# Designing a nanobody against a Solimonas DUF3135 protein

The target is a DUF3135 domain-containing protein from Solimonas: MSWRLPIGGPGPEPVEFLADALAASPARRESLWQELRTADPGTDQKLRVALMQSVPDHSGYNRAVAQKRLRKLLSQHLSPGQRAAAQVRLSELDSASQCQVEVQSLRQRMAAVVEIERRLNGGR

The starting nanobody, numbered sequentially rather than by an antibody scheme: EVQLVESGGGLVQAGESLRLSCAASGSTSSINFMGWYRQPPGKQREGVAAIISGGITFYAESVKGRFAISKANAKNTVYLQMNSLRPEDTAVYYCKVLNGGSSYWGQGTQVTVSS

Predicted starting complex, target first:
Amino acid sequence: MSWRLPIGGPGPEPVEFLADALAASPARRESLWQELRTADPGTDQKLRVALMQSVPDHSGYNRAVAQKRLRKLLSQHLSPGQRAAAQVRLSELDSASQCQVEVQSLRQRMAAVVEIERRLNGGR
Amino acid sequence: EVQLVESGGGLVQAGESLRLSCAASGSTSSINFMGWYRQPPGKQREGVAAIISGGITFYAESVKGRFAISKANAKNTVYLQMNSLRPEDTAVYYCKVLNGGSSYWGQGTQVTVSS
């Protein structure tokens, strides 16, 4: 009897699942997401749900939720492969979030400079 | 089909370095994962390091800070730089590639680290 996971039985390591999801078309990402949602619950399914929620261009995408779920999973027992995938993906998501904060700060400073210039030039 | 050619294994002393290479050839346009696994004597095969789309790298905790994975995209080649080698790193090292949902394994290369 074959053992099955929602997306292919005793199959890819969590890192391999993430690699496939990131390379997938939007249509395939949506299909993977719907299959994961109907899968039997468990630590592996929760990890793949969180990883899939970190991947854009499907209806389950939510980076903040993915980050929160990955942090929760990392506070629990994970296999070495599960832990590696969760740790690295969370680190990448946190770095991307910090980059967005830095970009917004730069945009705010630029808007302030534009407003100062407008007041100096257009006080007419 | 993808063909994999591994090289760089050998016998070294603890504390020394080795660099493994795995060159992929054939129908390589859809490669989205390249990684290294190892099988220590009498143990199950375990993941060591991987690199995926966007240059994101993954490492087993036991090798973090000592091993570095990289790839040369123009050559479809993945490398594993193994520094500060320990006797427990002794294993057969295998390259694995995912290409369009199909997986391919190298033949394996022996790494032996003596004390």
């Amino acid at each position: 009897m074959s053992w099955r996971l929602p997306i292919g039985g005793p199959g890819p390591e969590p890192v391999e699942f993430l690699a496939d999801a990131l390379a997938a078309s939007p249509a395939r990402r949506e299909s993977l997401w719907q299959e994961l949602r109907t899968a039997d619950p468990g630590t592996d399914q929760k990890l793949r749900v969180a990883l899939m929620q970190s991947v854009p261009d499907h209806s389950g995408y939510n980076r903040a939720v993915a980050q929160k779920r990955l942090r929760k999973l990392l506070s629990q027992h994970l296999s070495p492969g599960q832990r590696a995938a969760a740790q690295v993906r969370l680190s990448e998501l946190d770095s991307a979030s910090q980059c967005q904060v830095e970009v917004q700060s730069l945009r705010q400073r630029m808007a302030a400079v534009v407003e100062i210039e407008r007041r100096l030039n257009g006080g007419r | 089909e993808v063909q994999l050619v591994e090289s760089g294994g050998g016998l070294v002393q603890a504390g020394e370095s080795l660099r493994l290479s795995c060159a992929a050839s054939g129908s390589t346009s859809s490669i989205n994962f390249m990684g290294w696994y190892r099988q220590p004597p009498g143990k199950q095969r375990e993941g060591v390091a991987a690199i995926i789309s966007g240059g994101i790298t993954f490492y087993a905790e036991s090798v973090k800070g000592r091993f570095a994975i990289s790839k040369a995209n123009a050559k479809n080649t993945v490398y594993l730089q193994m520094n500060s080698l320990r006797p427990e790193d002794t294993a057969v090292y295998y390259c694995k590639v995912l290409n369009g949902g199909s997986s391919y394994w190298g033949q394996g290369t022996q790494v032996t680290v003596s004390s």

All structures here, and all verdicts on whether binding rises, falls or holds, are computed rather than measured.

## The CDR2 face and its neighbours

In the nanobody, Thr57 grazes target Val88, Phe58 rests on target Val15, Ala85 and Val88, and Leu98 lies against target Glu16. What follows from changing Thr57 to Arg, Phe58 to Tyr and Leu98 to Ile?

The combination is predicted to impair binding, so the starting design remains the incumbent, the best so far. No reliable pose emerges. Tyrosine may put a hydroxyl in a nonpolar patch, but its effect cannot be separated from the others.

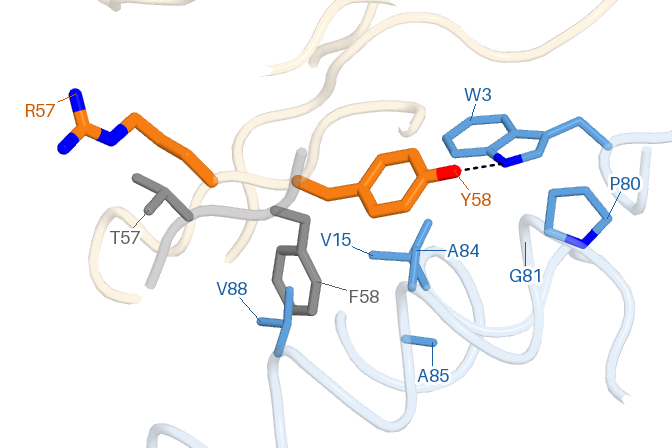
Phe58 to Tyr and Thr57 to Arg, with old side chains gray, new ones orange, and target residues including Val15, Ala85 and Val88 blue. Here and below, any dashes link polar atoms that lie close in one sampled model; the description keeps to bonds found in a majority of the models.

Binder Ile56 leans on target Glu92, Phe58 covers the nonpolar patch, and Tyr59 just reaches target Ala84. How does the design fare with Ile56 to Trp, Phe58 to Leu and Tyr59 to Arg?

Predicted binding is severely impaired, and the variant cannot be placed with confidence. Added bulk at 56 and the loss of the ring at 58 could both spoil the fit.

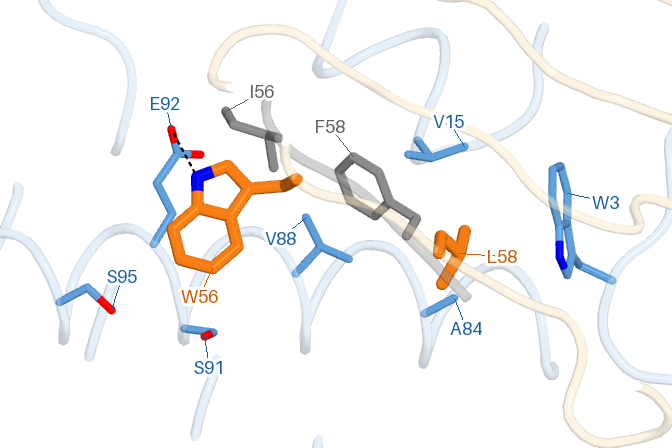
Phe58 to Leu and Ile56 to Trp, with target Val15, Val88 and Glu92.

What if Ile52 to Val, Phe58 to Ile and Leu98 to Tyr come together? The original binder residues meet target Ala19, the patch around Val88, and Glu16, respectively.

This round is predicted to impair binding greatly and gives no dependable contacts. Both CDR2 side chains stay hydrophobic but shrink, perhaps leaving gaps, although the larger residue at 98 could also be responsible.

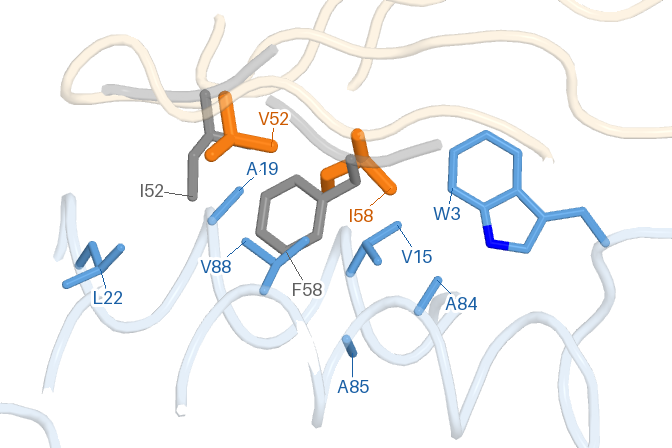
Phe58 to Ile and Ile52 to Val, with target Val15, Ala19 and Val88.

Binder Phe33 sits against target Val15, Glu16 and Ala19, sharing Val15 with binder Phe58. What is the effect of Phe33 to Met with Phe58 to Trp?

A large impairment of binding is predicted, and the starting design stays. The pose is uncertain, but a flexible chain and a larger double ring may be poor replacements for phenyl rings fitted to a helix surface.

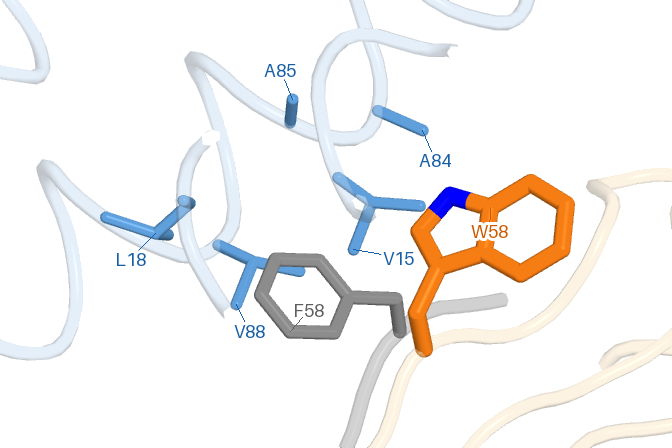
Phe58 to Trp, with target Val15, Leu18, Ala85 and Val88.

## Around target Ala19 and Asp20

In CDR1, Asn32 hydrogen-bonds to target Asp20 and the backbone of Ala19, and touches target Ala23. What does Asn32 to Tyr do on its own?

It is predicted to improve binding, and this variant becomes the incumbent. Tyr32 gives up the backbone bond but still hydrogen-bonds to Asp20, while lying against Ala19, Asp20 and Ala23. Its ring probably covers the small alanines better than asparagine can. The pose also shifts, so the gain need not be entirely local.

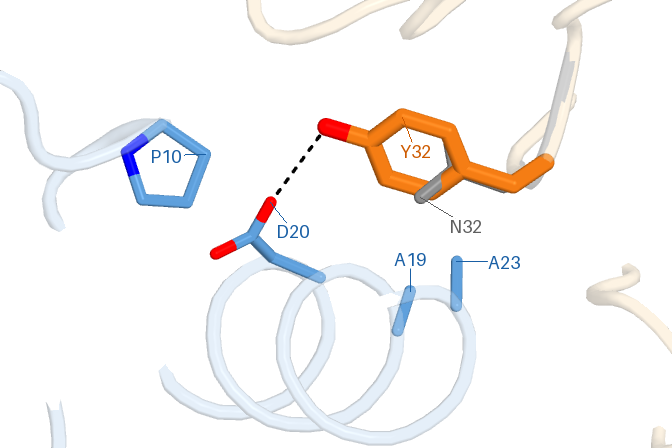
Asn32 to Tyr, with target Ala19, Asp20 and Ala23.

The binder's Phe33 spans target Val15, Glu16 and Ala19, its Ile56 meets target Glu92, and its Thr57 skims target Val88. What comes of Phe33 to Arg, Ile56 to Val and Thr57 to Phe?

Together they are predicted to impair binding sharply, with no trustworthy pose. Arginine could in principle pair with Glu16, but it would also bring charge against nonpolar Val15 and Ala19, one possible cause of the loss.

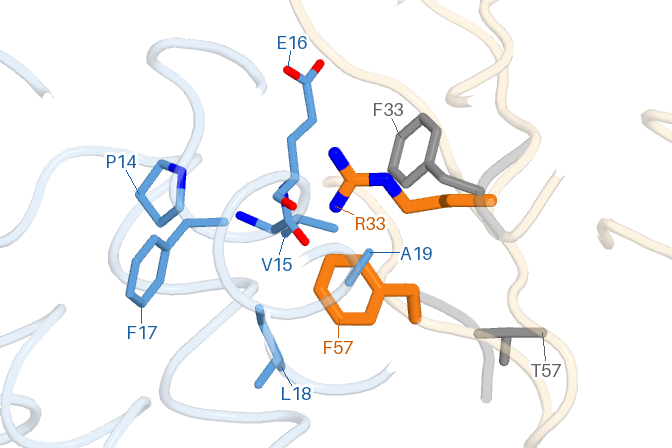
Phe33 to Arg and Thr57 to Phe, laid onto the earlier pose, with target Val15, Glu16 and Ala19.

Binder Tyr32 covers target Ala19 and Ala23 and bonds to Asp20, while binder Leu98 touches target Glu16. How do Tyr32 to Phe and Leu98 to Thr compare with the incumbent?

Modelled binding is heavily impaired, and the new contacts are unresolved. Phenylalanine lacks the hydroxyl that can bond to Asp20, and threonine offers less nonpolar surface than leucine. Either loss may matter.

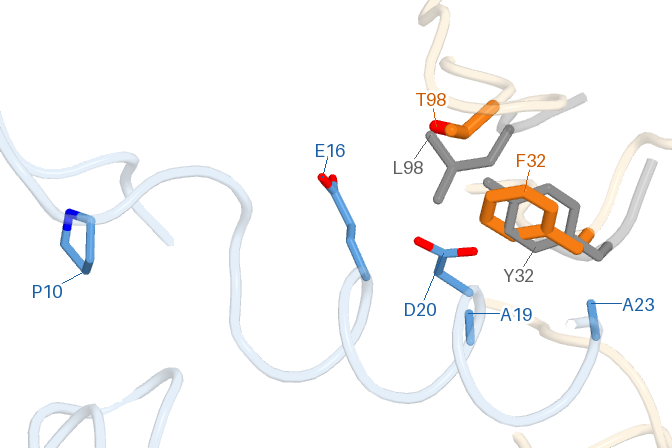
Tyr32 to Phe and Leu98 to Thr, with target Glu16, Ala19 and Asp20.

In the incumbent, Phe58 reaches target Leu18 as well as Val15, Ala85 and Val88. Its neighbours Thr57 and Tyr59 only brush target Val88 and Ala84. What happens with Thr57 to Pro, Phe58 to Arg and Tyr59 to His?

The set is predicted to impair binding badly and yields no clear pose. Burying arginine in a hydrophobic patch is likely costly, and proline may distort the strand that carries it.

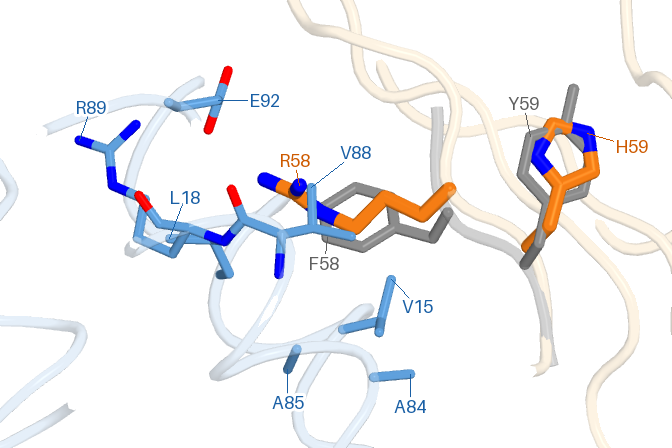
Phe58 to Arg and Tyr59 to His, laid onto the earlier pose, with target Val15, Leu18, Ala85 and Val88.

Binder Ser30 and Ser102 have no lasting contact with the target, whereas Tyr32 engages target Ala19, Asp20 and Ala23. Where do Ser30 to Asn, Tyr32 to Asn and Ser102 to Arg lead?

They are predicted to impair binding, so Tyr32 stays. Asn32 recovers its original contacts, and neither Asn30 nor Arg102 steadily engages the target. Losing the ring is the likeliest explanation, since this undoes the earlier gain.

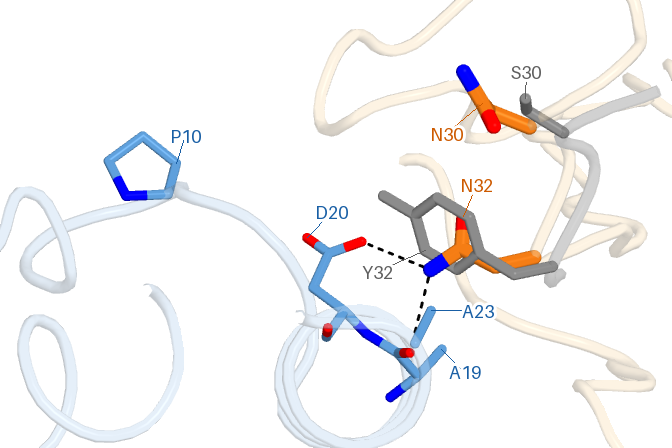
Tyr32 to Asn and Ser30 to Asn, with target Ala19, Asp20 and Ala23.

## Between target Glu92 and Ala19

The binder's Ile56 rests against target Glu92. What is expected from Ile56 to Asp alone?

This substitution is predicted to impair binding severely. No reliable structure shows why, but repulsion between neighbouring carboxylates is a natural inference.

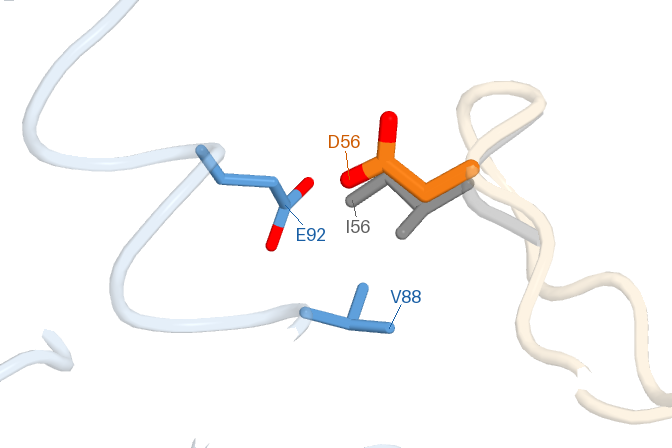
Ile56 to Asp, laid onto the earlier pose, with target Val88 and Glu92.

Binder Tyr32 and Ile52 both touch target Ala19, with Tyr32 also bonding to target Asp20, and binder Ala50 grazes target Val15. How does the design respond to Tyr32 to Glu, Ala50 to Tyr and Ile52 to Thr?

Predicted binding is greatly impaired, leaving the pose in doubt. Each substitution is suspect: glutamate may repel Asp20, tyrosine may crowd Val15, and threonine brings polarity to a nonpolar contact.

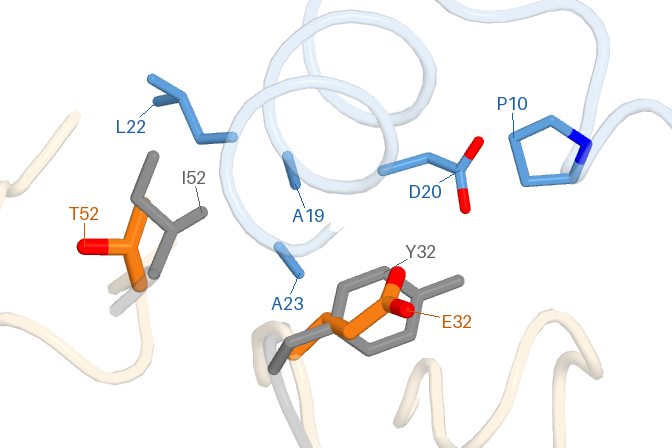
Tyr32 to Glu and Ile52 to Thr, laid onto the earlier pose, with target Ala19, Asp20 and Ala23.

What about Ile56 to Asn, Thr57 to Ser and Tyr59 to Val? Of these binder residues, Ile56 presses on target Glu92, while the others lightly touch target Val88 and Ala84.

The round is predicted to impair binding strongly, and there are no dependable contacts to explain it. Positions 57 and 59 may help support CDR2, so the loss cannot be assigned to Asn56 alone.

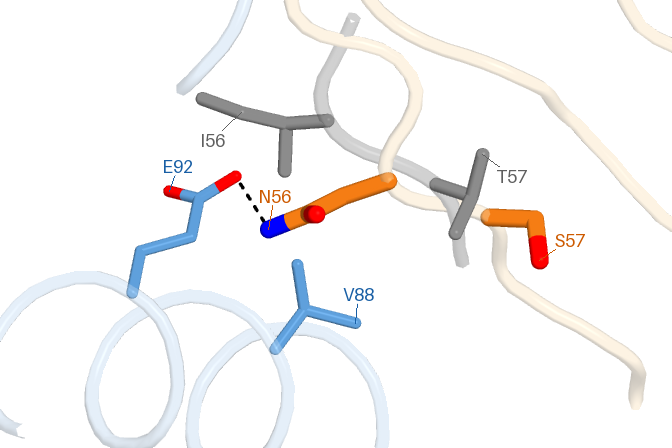
Ile56 to Asn and Thr57 to Ser, with target Val88 and Glu92.

Binder Ile52 sits on target Ala19. What does the single substitution Ile52 to Trp bring?

It is predicted to impair binding by a wide margin, and no convincing pose is found. The indole is probably too large for the space between CDR2 and the target helix.

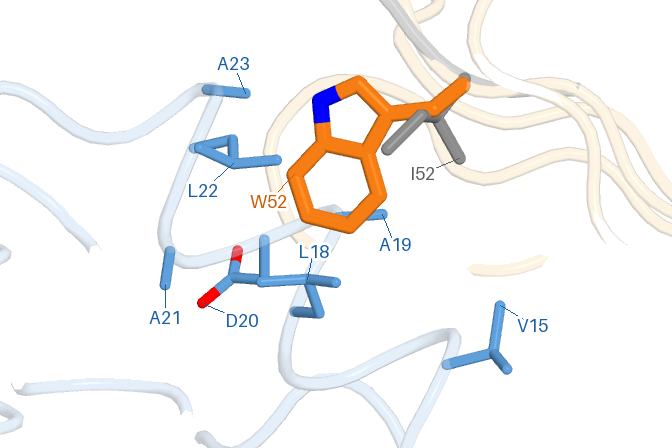
Ile52 to Trp, laid onto the earlier pose, with target Leu18, Ala19 and Leu22.

The incumbent still has Tyr32 against target Ala19, Asp20 and Ala23, and Ile56 against target Glu92. What results from Tyr32 to His with Ile56 to Ser?

The pair is predicted to improve binding, and both are carried forward. In a shifted pose, His32 lies against Ala19 and Ala23 and keeps a hydrogen bond to Asp20, while Ser56 gains one to Glu92. A small hydroxyl plausibly suits that carboxylate better than a hydrocarbon does, and histidine still combines a ring with a donor. The round does not isolate either contribution.

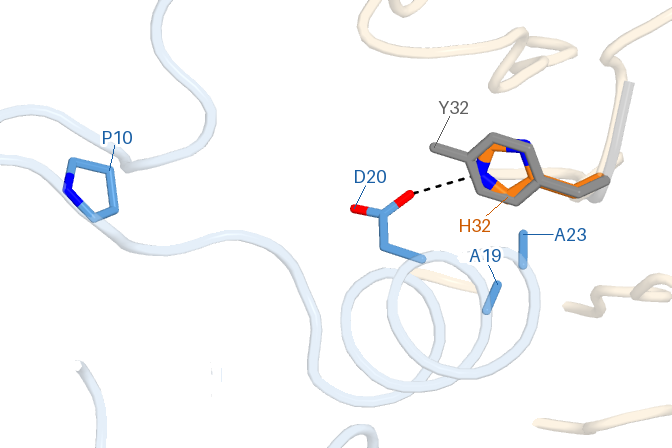
Tyr32 to His, with target Ala19, Asp20 and Ala23.

## Around target Val15 and Glu16

Binder His32 bonds to target Asp20 beside Ala19 and Ala23. Binder Ala50 skims target Val15, at the patch covered by binder Phe58. How do His32 to Met, Ala50 to Lys and Phe58 to Arg fare?

Computed binding is drastically impaired, and the incumbent stands. The variant has no settled pose. Methionine cannot replace the donor at 32, and the positive charges probably land on nonpolar surface despite the acids nearby.

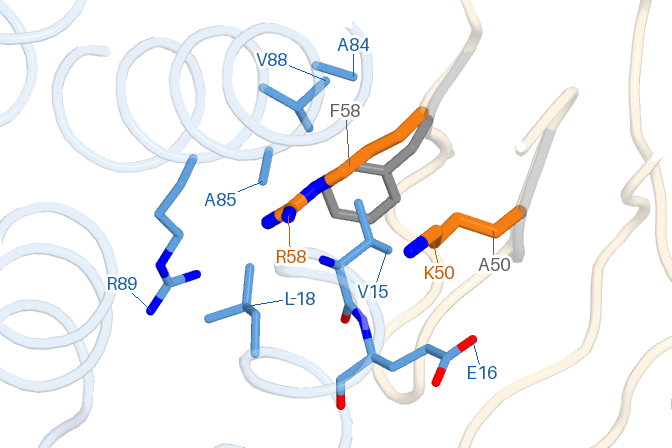
Phe58 to Arg and Ala50 to Lys, laid onto the earlier pose, with target Val15, Glu16, Leu18 and Val88.

Binder Leu98 lies along target Glu16, while Ser53 and Asn99 make no persistent contact with the target. What is the effect of Ser53 to Ala, Leu98 to Lys and Asn99 to Asp?

They are predicted to improve binding, and all three enter the incumbent. Lys98 still lies along Glu16 and now forms salt bridges with target Glu16 and Asp20. Ala53 and Asp99 have no steady target partner, and binder Phe33 loses its contact with target Val15. Lysine's hydrocarbon stem and charged tip offer a plausible explanation, though it is not tested alone.

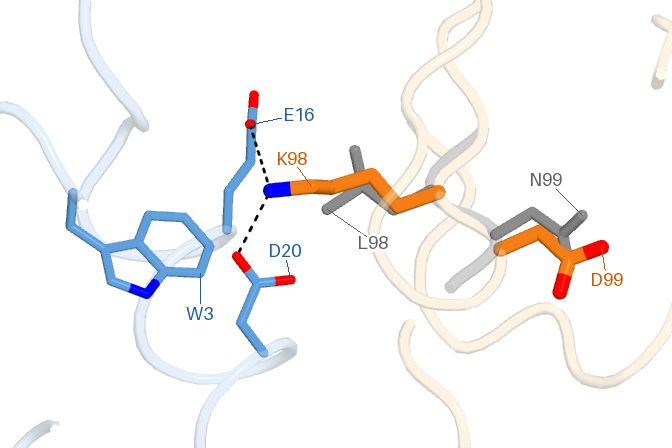
Leu98 to Lys and Asn99 to Asp, with target Trp3, Glu16 and Asp20.

Binder His32 meets target Ala19, Asp20 and Ala23, binder Ala53 has no steady contact, and binder Lys98 bridges target Glu16 and Asp20. What follows from His32 to Tyr, Ala53 to Ser and Lys98 to Leu?

This combination is predicted to impair binding and is not kept. The pose shifts, Tyr32 resumes its earlier contacts, and Ser53 stays unengaged. Leu98 touches Glu16 but cannot form the salt bridges, whose loss is a likely cause, although the change at 32 may contribute.

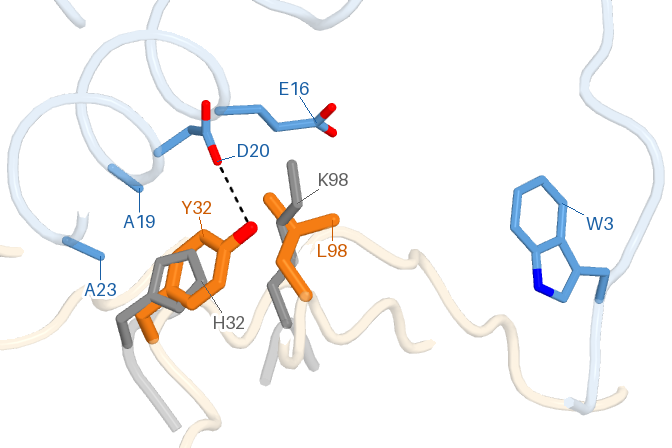
His32 to Tyr and Lys98 to Leu, with target Glu16, Ala19, Asp20 and Ala23.

## The whole interface

The best design carries Asn32 to His, Ser53 to Ala, Ile56 to Ser, Leu98 to Lys and Asn99 to Asp. Together these are predicted to improve binding greatly over the start, and the interface is modelled with confidence.

Its sequence is: EVQLVESGGGLVQAGESLRLSCAASGSTSSIHFMGWYRQPPGKQREGVAAIIAGGSTFYAESVKGRFAISKANAKNTVYLQMNSLRPEDTAVYYCKVKDGGSSYWGQGTQVTVSS

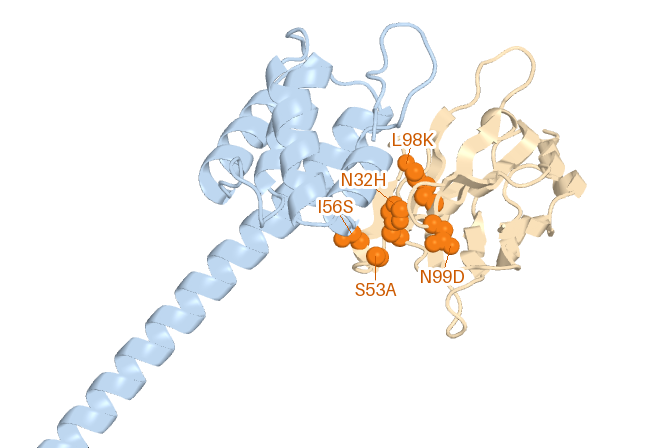
The final complex, with the target pale blue, the binder pale orange, and side chains that differ from the start as orange spheres.

This target presents a mostly helical surface with acids beside a hydrophobic patch. Facing the acids, the predictions favor hydrogen-bond donors and well-placed positive charge. Binder Lys96 and Lys98 pair with target Glu16, which also accepts a hydrogen bond from binder Tyr37, and Lys98 reaches target Asp20 too. Tyr37 and Lys96 are never varied, so their value is inferred from contacts alone. At binder position 32 the favored residue is a ring that can donate to Asp20, histidine or tyrosine. At 56, serine facing target Glu92 does well in company with His32.

On the nonpolar surface, the predictions favor keeping the binder's original shapes: Phe33 over target Glu16 and Ala19, Ile52 on target Ala19, and Phe58 on target Val15, Leu18, Ala85 and Val88. Every variant that replaces one fares worse, though the phenylalanines change only alongside other residues. The clearest things to avoid are an acid at 56 and tryptophan's bulk at 52. Less directly, the predictions also argue against removing the donor at 32 or placing positive charge at 33, 50 or 58, where it would face hydrophobic surface.